# Designing a minibinder for a Rhizobium Sce7726 family protein

Target, a Sce7726 family protein from Rhizobium (possibly one domain of it): MTLTNDPIIRKVIRQRLATTHDGQDAVIVDELRVGRGSARIDVAVVNGLIDGFEIKSDKDTLERLERQAMLYGEIADRMTLVVGERHLDEAVQLIPDWWSVILARPHGESCRLRSLRKGHRNRSLSAWALVNMLERQELMTLLSIHSLQKGASRKIFSELADTATSGIKAKDIASFVKHVLKVRATFEVLHGRSAFARAAIICGPSSQGAGLL

Starting binder: MKEEYEKLFEELFKELKKLQKRYVRILKEMKKNGGDGPAIKKIVDEFFKRAYRIFIKALEKSGVNDEDFYKELFKRAKKVGRSFVKKFEEFLK

Backbone model:
């Protein structure tokens, strides 16, 4: 293999994150929705912080990267660009300085990762963007916790979001959103494990699902 | 951990157990009517979606905005969720 692709890099980065966070109270999330679904972070770790990873393999384009960086910077505490060598110089110019950079190079039928730049924690989170990661019921819960639920059942989502960002400290919004995402993602992971176990049973005794849980 | 948090967790998990019993009953009836693997998966998916909504509603009722409460909630959600997976797997034998 002479060029990296998204699936190969994604497999390697997910394996590294699983090892790094083994035994920790963290959840690894694929395709974390941002901006009401207008963009998705390729891989995120939720563990008191939102730690996002955006993949740009040798076979990807950079057309969307600058817009993605803007949207992700509104909600992620940390961002890492995982980039193929063909795109390294251009992609680094398109992302903010606070992003980390990992170079992915072909190695056999896989890739190797090399840290090129250690970023820092993002200081510019948007309460509005964070609220927009919530489902309506989750936002209603946030408002109720802060005694802002009066008339909320009649409001559209954007009006509820305005109420929240006007009446709740940004720190409290951020904490709520991160905990809710972690709980929601936990149930999604547990559901996936149940599906694997059930598939193993349907496939018969030659398939063992027990090791997957 | 505050004593009121434990009472909230007890009530929450009682509701989740009640929901699980209902869904085991639904699955039994579906199998009698010729339900298959995809149909069973759909019912289990619905259970976990409803279980999540029960967690969120308990947060609303509690009025708790406390990081230690959320950490404990997450730990217990993982443990209870694993118990539910085991129960559904035993049913599907």
């Amino acid at each position: 293999m002479t060029l990296t692709n998204d699936p190969i890099i994604r497999k390697v980065i997910r394996q590294r994150l699983a090892t790094t966070h083994d035994g920790q109270d963290a959840v690894i999330v694929d395709e974390l929705r941002v901006g009401r679904g207008s963009a998705r972070i390729d891989v995120a770790v939720v563990n008191g912080l939102i730690d996002g990873f955006e993949i740009k393999s040798d076979k990807d384009t950079l057309e969307r990267l600058e817009r993605q960086a803007m949207l992700y910077g509104e909600i992620a505490d940390r961002m890492t660009l995982v980039v193929g060598e063909r795109h390294l110089d251009e992609a680094v110019q398109l992302i903010p300085d606070w992003w980390s950079v990992i170079l992915a190079r072909p190695h056999g039928e896989s890739c190797r990762l090399r840290s090129l730049r250690k970023g820092h924690r993002n200081r510019s989170l948007s309460a509005w963007a964070l609220v927009n990661m919530l489902e309506r019921q989750e936002l209603m819960t946030l408002l109720s916790i802060h005694s802002l639920q009066k008339g909320a059942s009649r409001k559209i989502f954007s009006e509820l979001a305005d109420t929240a960002t006007s009446g709740i400290k940004a720190k409290d919004i951020a904490s709520f959103v991160k905990h809710v995402l972690k709980v929601r993602a936990t149930f999604e992971v547990l559901h996936g494990r149940s599906a694997f176990a059930r598939a193993a049973i349907i496939c018969g005794p030659s398939s063992q699902g027990a090791g997957l849980l | 951990m505050k004593e009121e948090y434990e009472k909230l967790f007890e009530e929450l998990f009682k509701e989740l157990k009640k929901l699980q019993k209902r869904y085991v009953r639904i699955l039994k009836e579906m199998k009698k009517n010729g339900g298959d693997g995809p149909a069973i998966k759909k019912i289990v998916d619905e259970f976990f979606k409803r279980a999540y909504r029960i967690f969120i509603k308990a947060l609303e009722k509690s009025g708790v905005n406390d990081e230690d409460f959320y950490k404990e909630l997450f730990k217990r959600a993982k443990k209870v969720g694993r118990s539910f997976v085991k129960k559904f797997e035993e049913f599907l034998k």

Every structure and every effect on binding described here comes from computation, not experiment.

## Binder helices 2 and 3

Binder V85, on helix 3, rests against target S194. What does V85→I do with its extra carbon?

Prediction: The substitution is neutral, and the starting design remains the parent. Isoleucine meets target L190 instead, apparently trading one small contact for another.

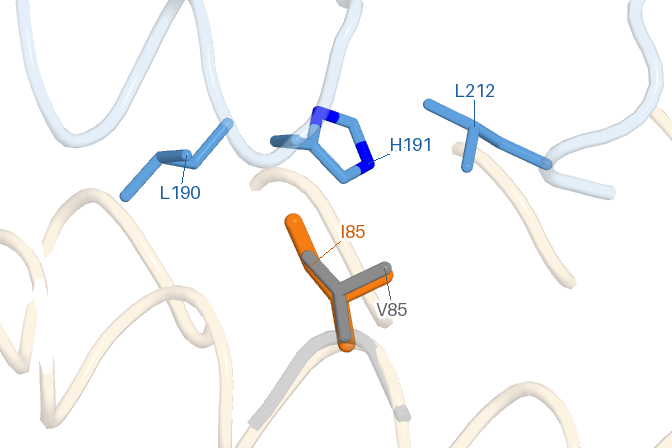
V85→I near target L190 and H191, with the old binder laid onto the new pose, the old side chain gray, the new one orange and target residues blue. Throughout, dashed lines are the polar contacts of just the one model drawn; the text follows the consensus of the predictions, so the two can differ.

On the same helix, binder Y70 lies against target H179. Can Y70→V stand in for the ring?

Prediction: The mutant ranks lower and has no reliable docked arrangement. In this parent, a short, branched side chain may leave H179 poorly covered.

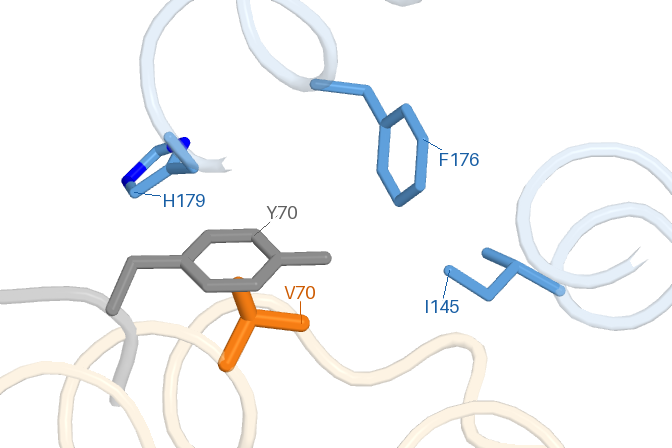
Y70→V near target I145, F176 and H179.

Binder F48, on helix 2, contacts target F187 and H191, while F74, on helix 3, touches target D25, V27, K182 and T186. How does F48→N/F74→L fare?

Prediction: The pair is computed to be very unfavorable, and the binder's placement becomes uncertain. Putting a polar amide beside target F187 is a plausible cause, though this mutant cannot separate the substitutions.

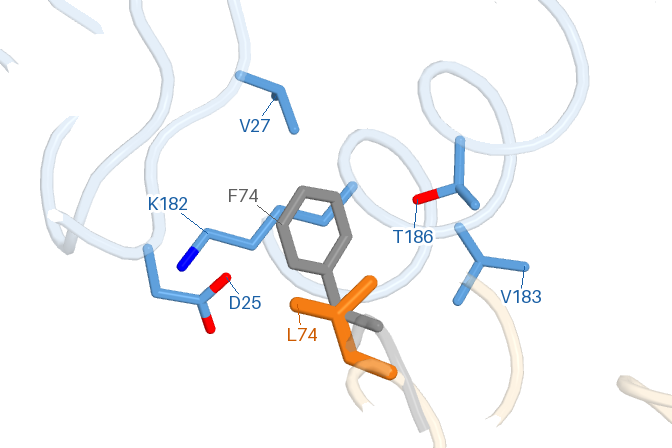
F74→L near target D25, V27, K182 and T186.

Binder F55, on helix 2, also leans on target F187. What happens with F55→M/Y70→A, which replaces both that ring and the one against target H179?

Prediction: This is deleterious, again without a trustworthy model of the complex. Flexible methionine may support F187 less well than a flat ring, but either substitution could be responsible.

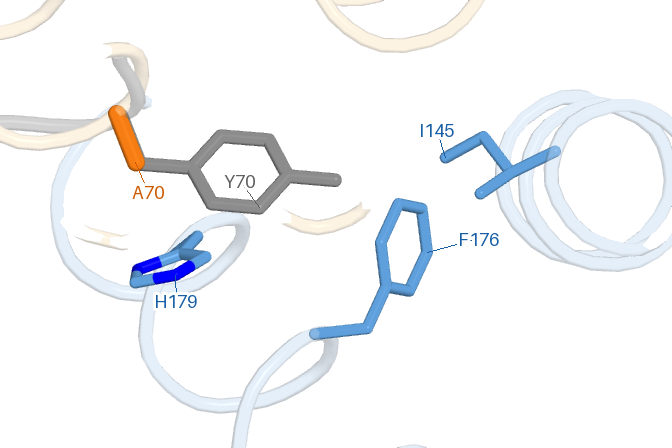
Y70→A near target I145, F176 and H179.

## Helix 2 beside target Q137 and E138

Binder K57 only grazes target Q137. Does removing its charge with K57→S matter?

Prediction: The ranking hardly moves, and the parent is kept. Serine grazes Q137 too, suggesting that this position contributes little.

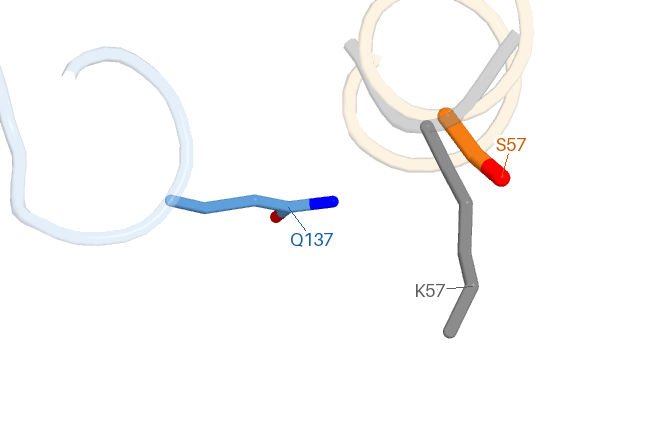
K57→S beside target Q137.

Next door, binder I56 sits against target Q137 and T141. What comes of I56→L, which simply moves the side chain's branch point?

Prediction: The mutant ranks far higher and becomes the parent. Leucine contacts target Q137 and E138, and binder E67 gains a hydrogen bond to target H179. Leucine generally suits helices better than isoleucine, and its shape may seat helix 2 more snugly.

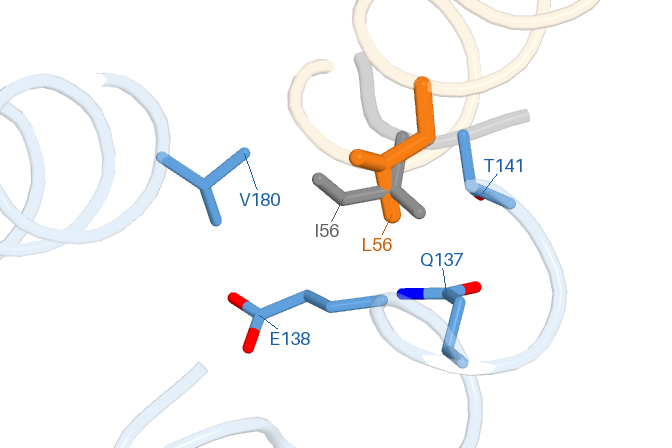
I56→L among target Q137, E138, T141 and V180.

Binder Y52, on helix 2, hydrogen-bonds to target E138 and packs against it, V183, R184 and F187. Binder E89, on helix 3, just brushes target R193 and S194. How does Y52→N/E89→D compare?

Prediction: The change is harmful. N52 retains only target F187, while D89 stays marginal, near target S194 and R198. Binder A51 picks up F187, but the reduced reach at position 52 probably outweighs that.

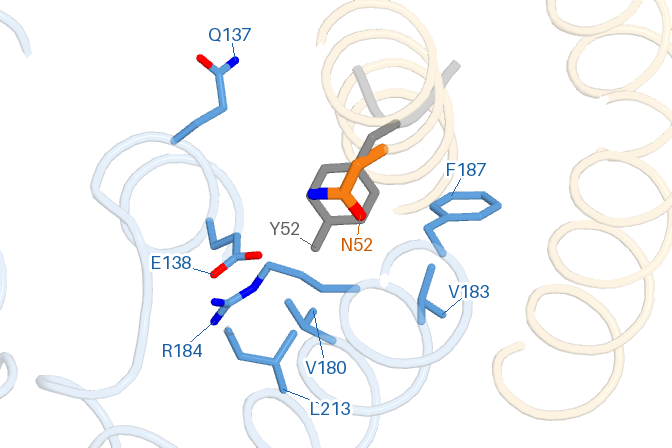
Y52→N near target E138, V183, R184 and F187.

## The surfaces facing target H179 and H191

In the loop between helices 2 and 3, binder N65 hydrogen-bonds to target D172. Binder L73, on helix 3, has no consistent partner. What does N65→L/L73→H bring?

Prediction: The pair is beneficial and is carried forward. L65 meets target I145, and H73 hydrogen-bonds to target H179 while packing against it and V183. Binder L59 also reaches H179, E67 lets go of it, and E60 switches its hydrogen bond from target S144 to T141. Both the new hydrophobic contact and histidine's polar ring could contribute.

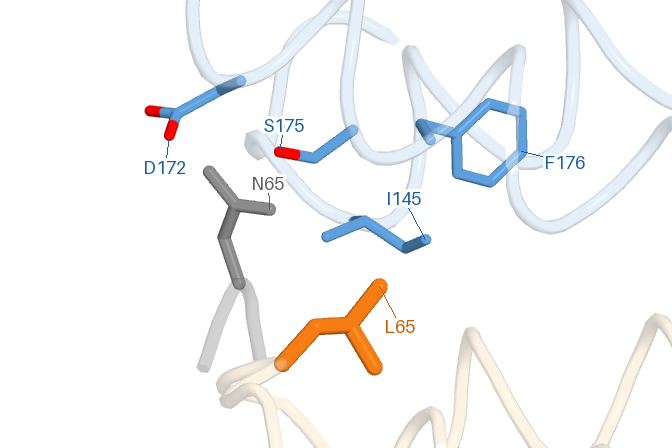
N65→L near target I145, D172 and F176.

Binder F74 now contacts target D25, V27, K182 and V183. What does F74→L do on its own?

Prediction: It is harmless but brings no gain, so F74 stays. Leucine keeps K182 and V183. Elsewhere, binder K41 and L92 reach target A200 and A195, respectively, while F48 leaves target F187. A smaller hydrophobic residue seems sufficient at 74, which points toward F48→N as the likelier problem in the earlier pair.

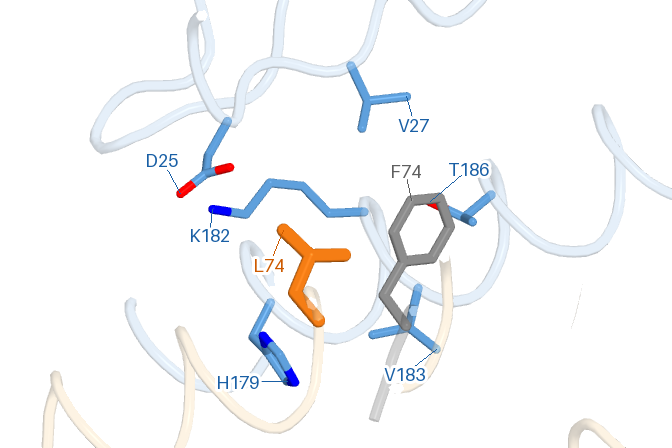
F74→L near target D25, V27, K182 and V183.

Binder D45, on helix 2, hydrogen-bonds to target H191, and Y70 lies along target S175 and H179. How does D45→K/Y70→A rank?

Prediction: It ranks higher and becomes the parent. The binder shifts, with K45 touching H191 without the hydrogen bond and A70 still touching H179. Binder L65 moves from target I145 to F176 and H179, and A51 meets target F187. With H73 and L65 present, the Y70 ring may be dispensable, although the charge reversal could equally explain the gain.

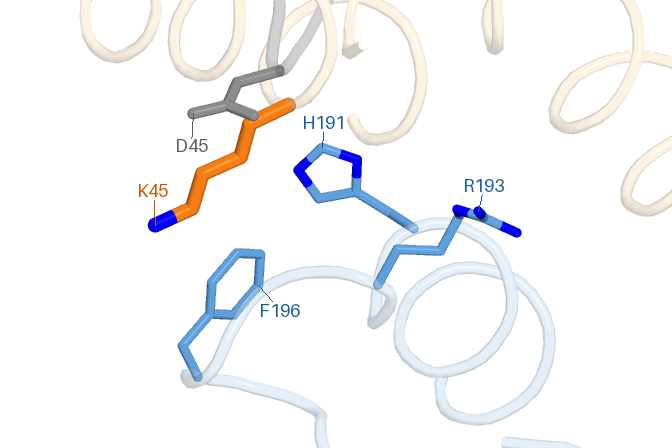
D45→K near target H191, R193 and F196.

## Polar contacts along the target's helices

Binder Y52 still hydrogen-bonds to target E138 and packs against V183, R184 and F187. What follows from Y52→F, which removes only the hydroxyl?

Prediction: The substitution is strongly deleterious, and no dependable complex emerges. A ring with no polar tip may sit poorly beside charged E138 and R184, but without a reliable structure this is tentative.

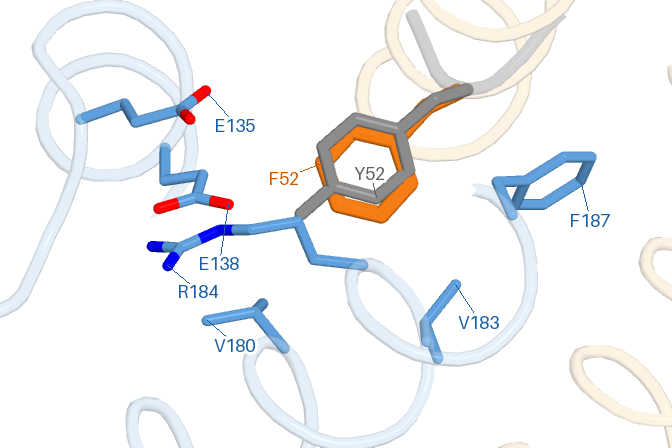
Y52→F laid onto the parent's pose, near target E138, V183, R184 and F187.

Binder H73 hydrogen-bonds to target H179 and touches V183, while binder E89 forms a salt bridge with target R193. What is the effect of H73→T/E89→R?

Prediction: The mutant ranks far lower. T73 has no lasting contact, R89 merely skims target L213, and binder F55 moves from target F187 to V183. Threonine is probably too short to reach H179, and arginine cannot form a salt bridge with R193, so either loss may matter.

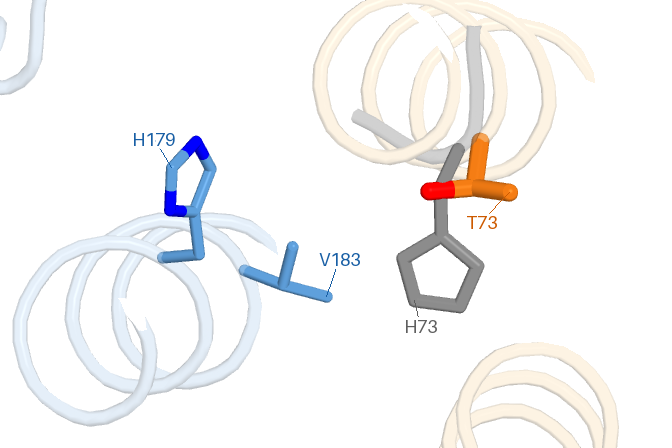
H73→T beside target H179 and V183.

On helix 2, binder K41 has no regular partner, and L56 contacts target Q137 and E138. How does K41→E/L56→Y turn out?

Prediction: The pair is computed to be highly unfavorable. The binder shifts, E41 hardly reaches target H191, and Y56 contacts target E138 and T141. Binder E60 loses target S144, and R82 loses target S206. Tyrosine's bulk may displace the helix, though K41→E could share the blame.

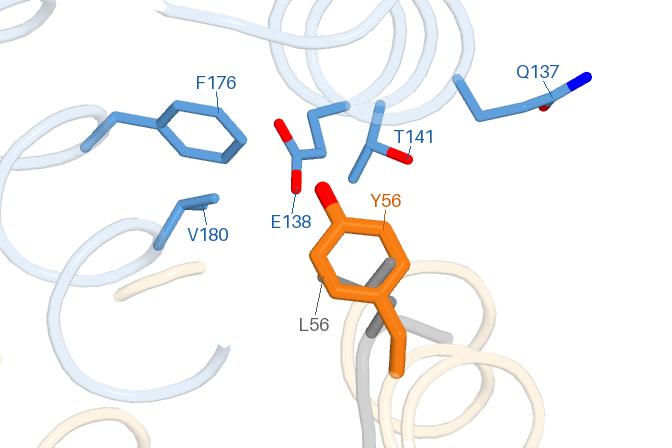
L56→Y among target Q137, E138, T141 and F176.

## The target loop after F187 and the adjoining helices

Binder G81, on helix 3, makes only glancing contact with target L190. What happens when G81→R puts a long, charged side chain there?

Prediction: The substitution is helpful and joins the parent. Arginine hydrogen-bonds to the backbone of target T186, E188 and F196, and packs against T186 and R198. The binder shifts: V44 meets target F196, F48 meets V189 and V80 meets F187, while K45 and F48 leave H191. Arginine is well suited to backbone carbonyls, and these bonds likely outweigh repulsion from target R198.

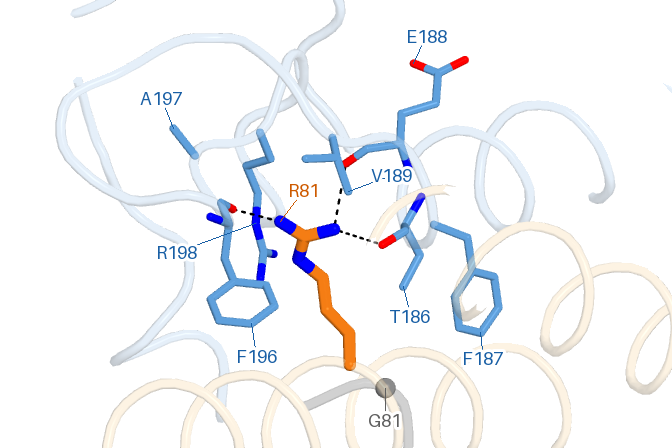
G81→R near target T186, E188, F196 and R198.

Binder L59, on helix 2, and L65, in the loop, both cover target F176 and H179. How does the interface respond to L59→A/L65→K?

Prediction: This mutant ranks much lower. A59 only brushes target T141 and I145, and K65 turns to target H146. Binder A70 loses H179, F48 loses target F187, and R81 loses its bond to target E188. Uncovering the aromatic patch probably loosens the wider interface, though each leucine's share is unknown.

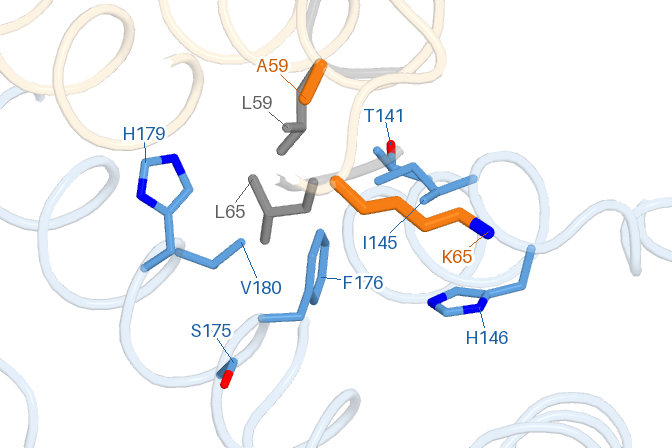
L59→A/L65→K near target I145, H146, F176 and H179.

Binder L56 remains against target Q137 and E138. What does L56→F do, adding a ring without a hydroxyl?

Prediction: It is computed to be unfavorable. F56 reaches target E138, T141, F176 and V180, but binder L59 loses F176 and H179, and E60 moves its hydrogen bond from target S144 to T141. As with tyrosine, the ring seems to disturb its neighbors, so a broader footprint need not help.

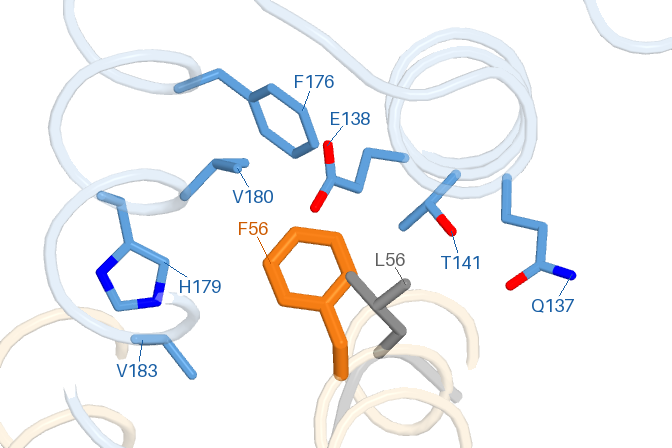
L56→F among target E138, T141, F176 and V180.

Binder Y52 spans target E138, V183, R184 and F187, and binder F88, on helix 3, rests on target A195 and F196. Where does Y52→E/F88→L rank?

Prediction: It is about level with the parent, which is retained. E52 contacts R184 and F187 despite the nearby like charges of target E135 and E138, and L88 scarcely touches F196. The binder shifts, with K45 and R81 gaining target V189. Glutamate may suit positive R184, but the contacts do not really explain why these losses are tolerated.

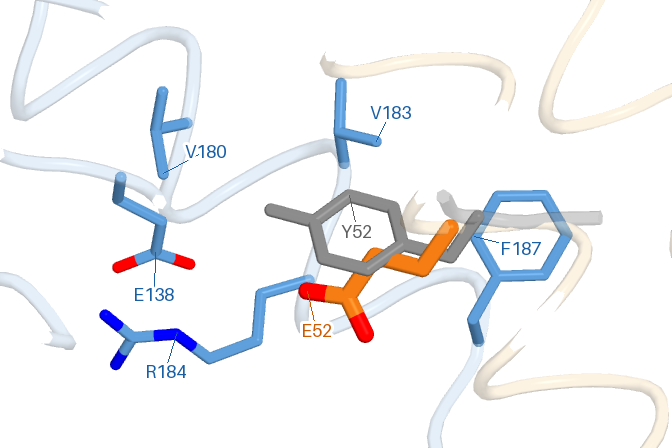
Y52→E near target E138, V183, R184 and F187.

Binder F74 touches target D25, V27 and K182, and V85 now rests on target F196. What does F74→L/V85→I do in this setting?

Prediction: The pair is neutral and is not adopted. L74 contacts target D25, K182 and V183, while I85 has no persistent partner. Binder R81 loses its bond to F196 and its packing on target R198. Both substituted positions again appear to accept a similar hydrophobic residue.

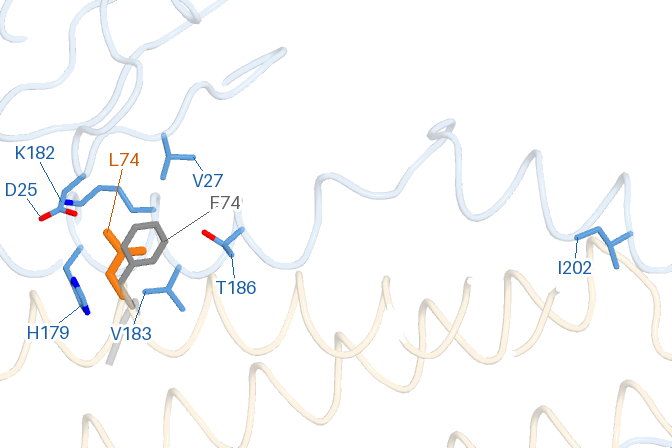
F74→L near target D25, V27, K182 and V183.

## What this target wants from a binder

The best design carries D45→K/I56→L/N65→L/Y70→A/L73→H/G81→R. It ranks far higher than the start, and its interface is modelled with confidence.

Final binder: MKEEYEKLFEELFKELKKLQKRYVRILKEMKKNGGDGPAIKKIVKEFFKRAYRIFLKALEKSGVLDEDFAKEHFKRAKKVRRSFVKKFEEFLK

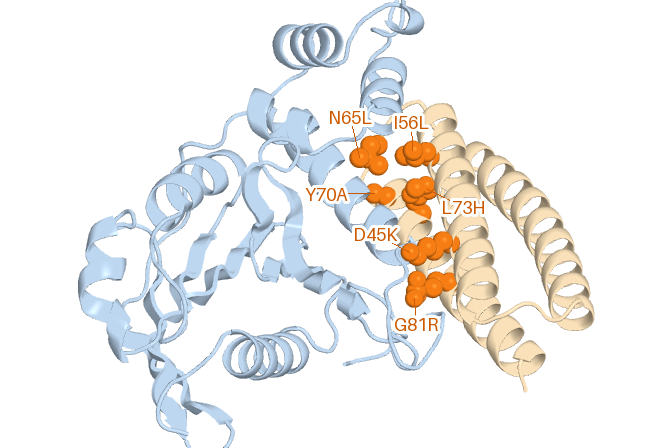
The final complex, with the target pale blue, the binder pale orange and side chains that differ from the start as orange spheres.

The predictions favor hydrophobic cover for two aromatic patches. Binder F48, A51, Y52, F55, A77 and V80 surround target F187, while binder L59 and L65 cover target F176 and H179. Small A70 is accepted beside them, although shrinking this position ranks lower in the starting design.

The clearest single gains are leucine at binder 56, against target Q137 and E138, and arginine at 81, bonding to the backbone around the target's loop. Histidine at 73, paired with target H179, also appears useful. At binder 52, the predictions favor keeping tyrosine and its bond to target E138, though glutamate is tolerated alongside F88→L in a shifted pose. Binder positions 57, 74 and 85 tolerate the modest changes tried.

The predictions argue against aromatic bulk at binder 56, phenylalanine at 52 and stripping the leucines from 59 and 65 together. Short polar residues at 48, 52 or 73 also look risky, though each is tested only alongside another substitution.